Scientist: The target is a cyclophilin-like domain-containing protein from Eubacteriales: MNSIGITKKTENSAENGETAIKITVGDVVLDGILYNTVLAEEIKTYFPLTISMVGYGGREYYGGIDFYPQHLEGGQKTFENGNITYCEAHHNMAIFYAQTDNPNLSVDVIPIGKVTSDLSVFDDLSGSVQITFALAE

The starting design is a 69-residue minibinder: QSVEELLADAREKMEKAVNKYRESGELTKDQAIEALSDILYGFLDAPDLTYEERGRFHRIFMKKVALVN

How does it sit?

Colleague: Its second helix lies across target V54, Y56, Y62 and H90, while its third runs from target Y68 and H91 toward S128. All structures and outcomes here are computed, not measured.

Scientist: Binder E52, in the third helix, grazes target Y68. Should I expect E52K to change binding?

Colleague: No, predicted binding stays about the same, so the start remains the incumbent. Lysine rests against target Y68, but the charge here seems unimportant.

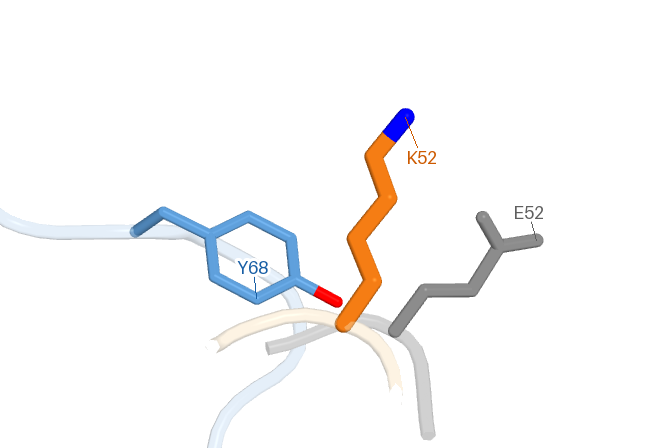
E52K beside target Y68, with the old side chain gray, the new orange and target residues blue. In every panel, a dashed line is a polar contact in that particular model; the description keeps to bonds found in a majority of the models.

Scientist: Binder S37, in the second helix, touches target Y56 and hydrogen-bonds to Y62. Would ordering S37E give me a better binder?

Colleague: No, a far worse one is predicted, with no reliable placement. Glutamate is probably too long and charged to fit against those rings.

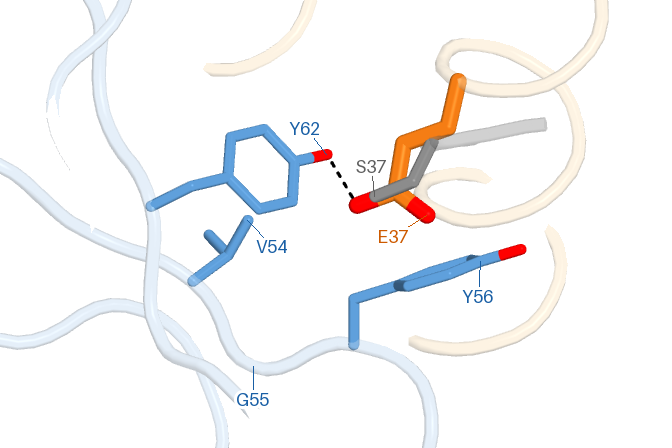
S37E with target Y56 and Y62.

Scientist: Binder F61, in the third helix, contacts target V54 and Y62. Is F61L likely to be harmful?

Colleague: No, it is predicted to help, and becomes the incumbent. Leucine keeps target Y62, while binder H58 reaches target N92 and binder M62 reaches target S52. The smaller side chain may let the helix settle closer.

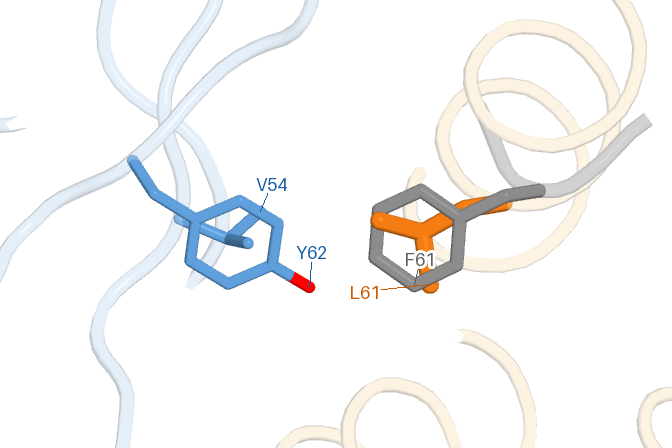
F61L with target V54 and Y62.

Scientist: Binder Y41 lies against target Y56, Y62 and H90 and hydrogen-bonds to N92; binder Y51 meets target Y68, E88 and H91. What happens to affinity with Y41N and Y51E?

Colleague: Predicted affinity falls sharply, and the pose is uncertain. Losing either ring could be responsible, as could placing an acid near target E88.

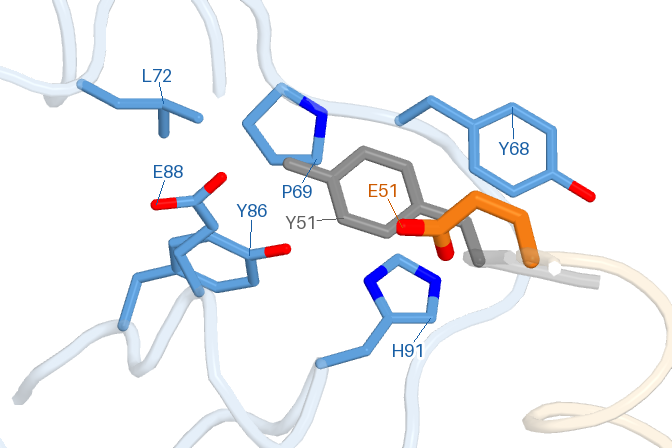
Y51E, overlaid on the earlier pose, with target Y68, E88 and H91.

Scientist: Binder L40 and L61 both touch target Y62. Should I expect L40F with L61F to change binding?

Colleague: Yes, much for the worse in the prediction, with no dependable pose. This mutant is simply the start plus L40F, which suggests that a ring at 40 crowds target Y62.

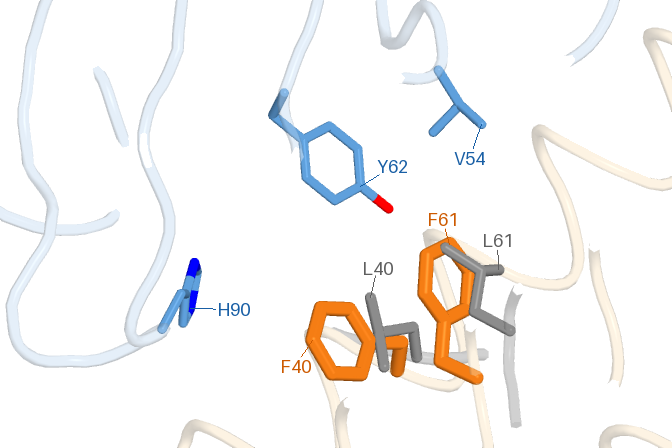
L40F and L61F with target V54, Y62 and H90.

Scientist: Binder V65, late in the third helix, covers target V54, G127 and S128. Would V65S give me a better binder?

Colleague: No, a much worse one is expected. Serine only skims target V54 and S128, probably leaving that patch without nonpolar cover.

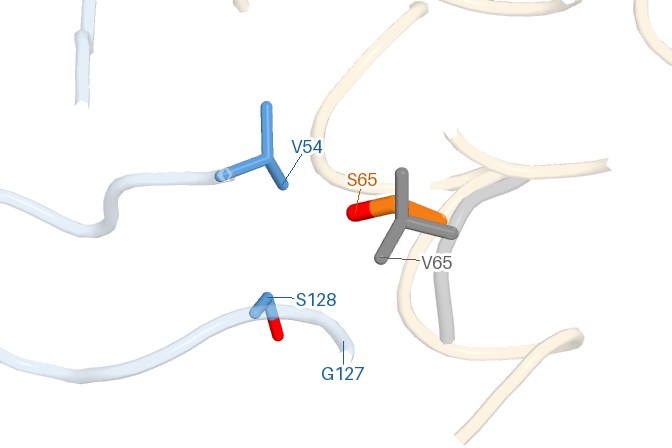
V65S with target V54, G127 and S128.

Scientist: Binder R54 hydrogen-bonds to target A89's backbone, binder Y51 meets target Y68, E88 and H91, and binder L61 touches target Y62. Are Y51Q, R54E and L61Y together harmful?

Colleague: Yes, likely very harmful, and no trustworthy pose emerges. Glutamate cannot donate arginine's hydrogen bond, but the lost ring at 51 or added bulk at 61 could also matter.

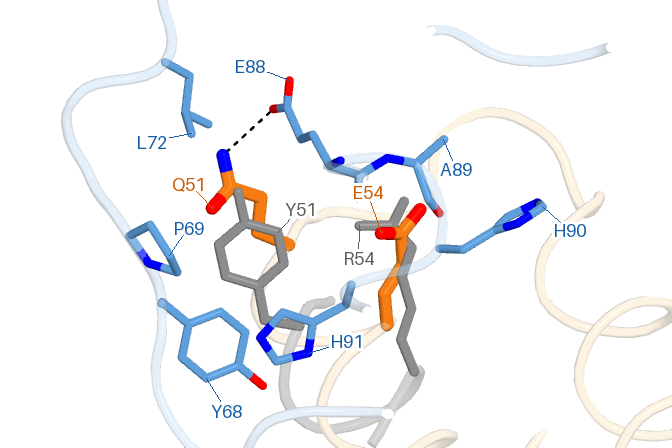
Y51Q and R54E with target Y68, E88, A89 and H91.

Scientist: Binder E34 touches target Y56 and hydrogen-bonds to G57's backbone, binder D45 bonds to target H90, and binder M62 contacts target S52 and V54. What happens with E34Y, D45A and M62N?

Colleague: Computed affinity drops steeply, leaving the placement unclear. Removing the acids may cost their hydrogen bonds, and asparagine offers less nonpolar surface, but the effects cannot be separated.

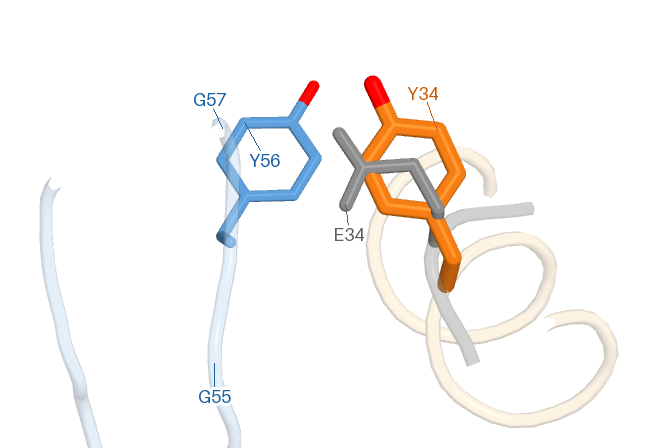
E34Y with target G55, Y56 and G57.

Scientist: Binder H58 sits against target Y62, G64 and N92, hydrogen-bonding to H90's backbone. Should I expect H58P to change binding?

Colleague: Yes, it is modelled as far worse, without a credible pose. Proline cannot make that bond and probably distorts the third helix.

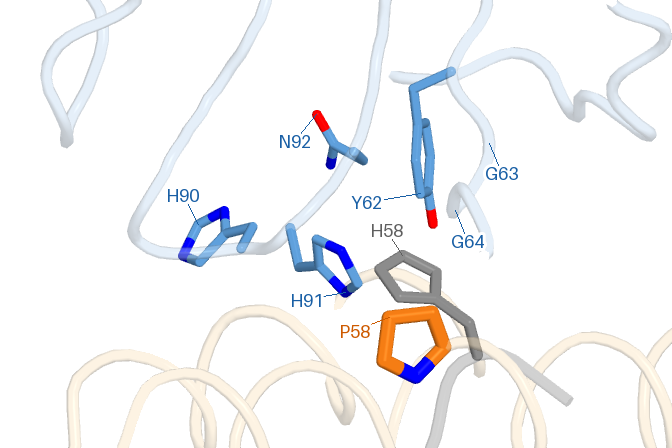
H58P with target Y62, G64, H90 and N92.

Scientist: Back to binder L61, against target Y62. Would ordering L61W give me a better binder?

Colleague: No, a far poorer one is predicted, with no settled position. Leucine beating phenylalanine, and tryptophan faring so badly, suggests limited room.

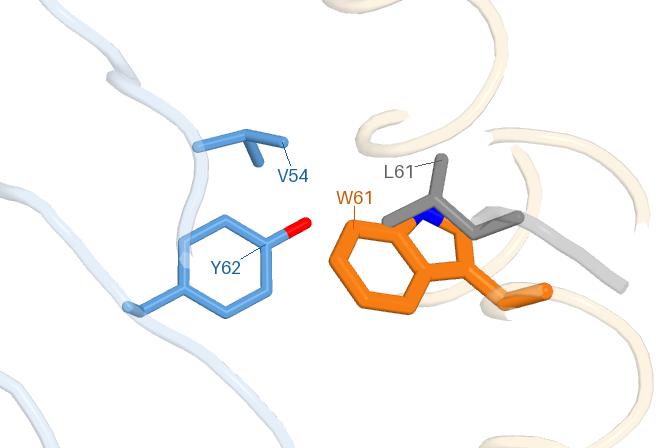
L61W with target V54 and Y62.

Scientist: Is E34K likely to be harmful, given binder E34's contacts with target Y56 and G57?

Colleague: Yes, predicted binding weakens. Lysine just brushes target Y56 and loses the bond to G57, probably because that backbone needs an acceptor.

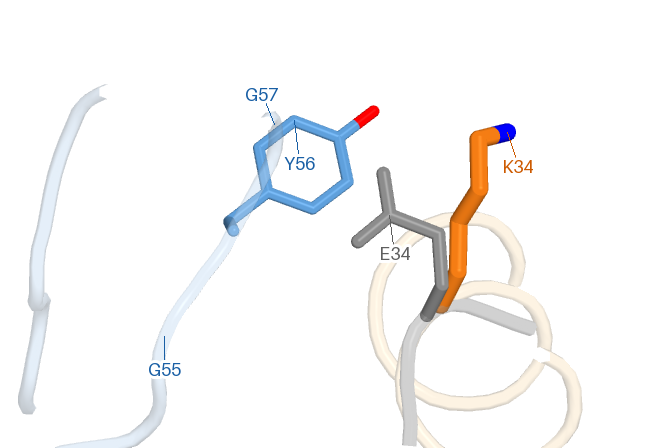
E34K with target Y56 and G57.

Scientist: Binder Y41 meets target Y56, Y62, H90 and N92, and binder M62 meets target S52 and V54. What happens to affinity with Y41F and M62L?

Colleague: Predicted affinity rises, and both edits enter the incumbent. Phenylalanine keeps the ring contacts without bonding to target N92, so the hydroxyl looks dispensable. Leucine retains target S52. The contacts don't explain the gain or single out either edit.

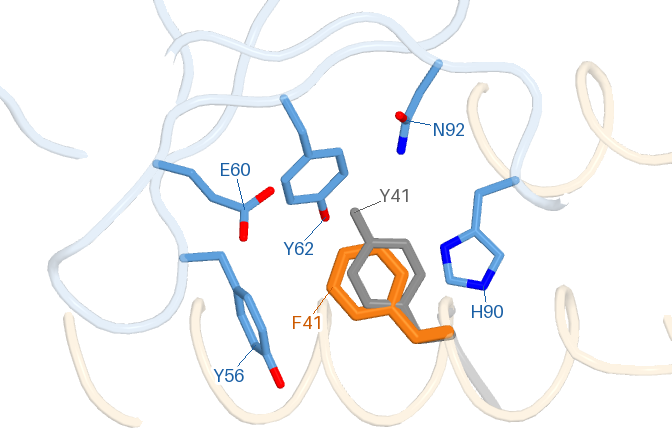
Y41F with target Y56, Y62, H90 and N92.

Scientist: Binder D38 hydrogen-bonds to target Y56, binder R54 bonds to target A89's backbone, and the binder's terminal N69 now grazes target G127 and S128. Should I expect D38E, R54K and N69D to change binding?

Colleague: Yes, for the better in the prediction, so all are carried forward. Glutamate keeps the bond to target Y56, lysine bonds to the backbones of target E88 and A89, and aspartate rests on target G127. Lysine's amine plausibly suits those carbonyls, though no edit is isolated.

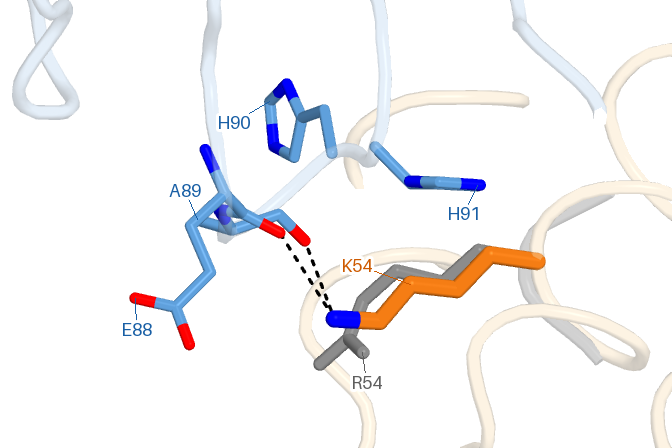
R54K with target E88, A89, H90 and H91.

Scientist: Binder I33 skims target V54, G55 and G127, while binder S37 and E38 hydrogen-bond to target Y62 and Y56 respectively. Would I33T, S37T and E38H give me a better binder?

Colleague: No, a worse one is expected. T37 keeps serine's contacts, T33 slips away from target G127, and H38 loses the bond to target Y56. That bond is a plausible cause, but unproven.

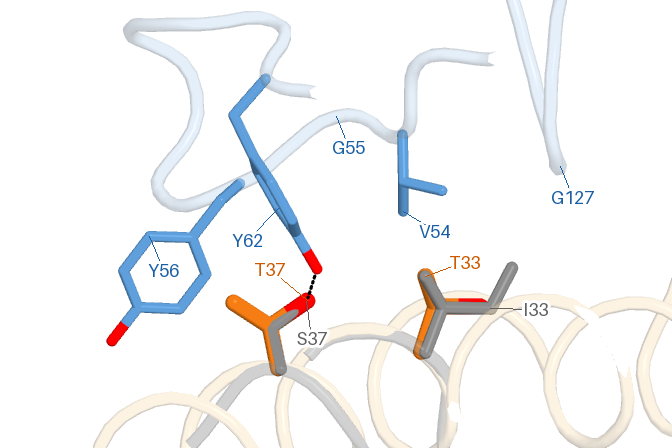
I33T and S37T with target V54, G55, Y56 and Y62.

Scientist: Binder L40 touches target Y62, binder E52 grazes target Y68, and binder L62 contacts target S52. Are L40E, E52N and L62Q together harmful?

Colleague: Yes, likely very harmful. Binder E40 hydrogen-bonds to target Y62, and binder Q62 to target S52's backbone and S128, while N52 stays peripheral. These bonds may not repay the cost of burying polar groups where leucines sat.

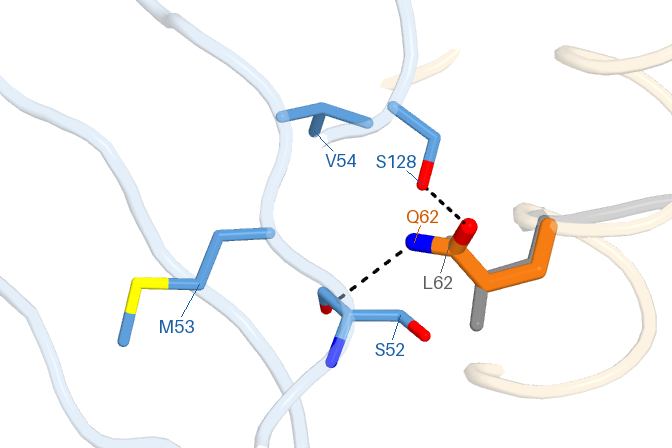
L62Q with target S52, V54 and S128.

Scientist: Binder E38 bonds to target Y56, and binder V65 covers target V54 and G127. What happens to affinity with E38L and V65I?

Colleague: Predicted affinity plunges, and the pose is unreliable. Leucine cannot make that hydrogen bond, and isoleucine may overfill valine's space; either could be responsible.

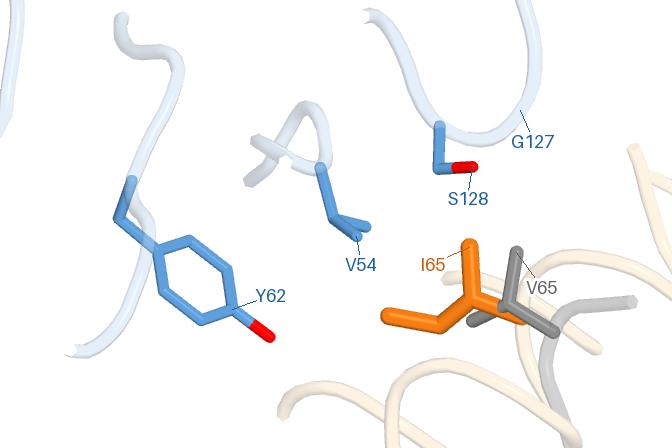
V65I, overlaid on the earlier pose, with target V54, G127 and S128.

Scientist: Which design comes out best?

Colleague: The incumbent carrying D38E, Y41F, R54K, F61L, M62L and N69D. It has a confidently modelled interface and is predicted to bind far better than the start: QSVEELLADAREKMEKAVNKYRESGELTKDQAIEALSEILFGFLDAPDLTYEEKGRFHRILLKKVALVD

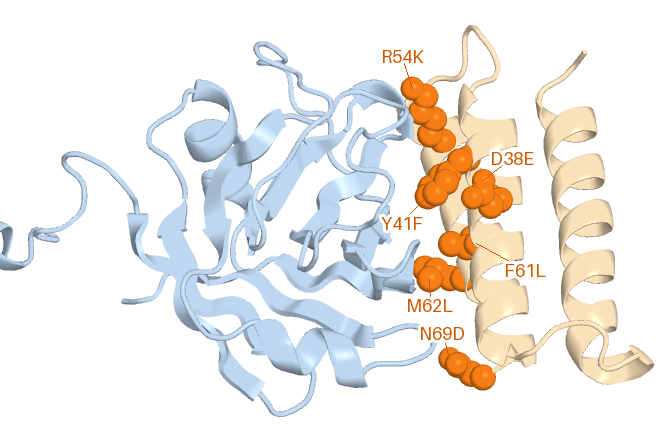
The final complex, with the target pale blue, the binder pale orange and changed side chains as orange spheres.

Scientist: So what does this target want?

Colleague: The predictions favor closely fitted packing around target Y56, Y62 and H90, using small S37, aromatic F41 and leucines at binder 40 and 61, with binder V65 covering target V54. They also favor an acid at binder 34 and a hydrogen-bonding H58. Evidence from combined edits is weaker, but supports acids at binder 38 and 45, tyrosine at 51, lysine at 54 and leucine at 62.

They argue against bulky rings at binder 40 and 61, glutamate at 37, lysine at 34, proline at 58 and serine at 65, and against trading nonpolar packing for extra hydrogen bonds.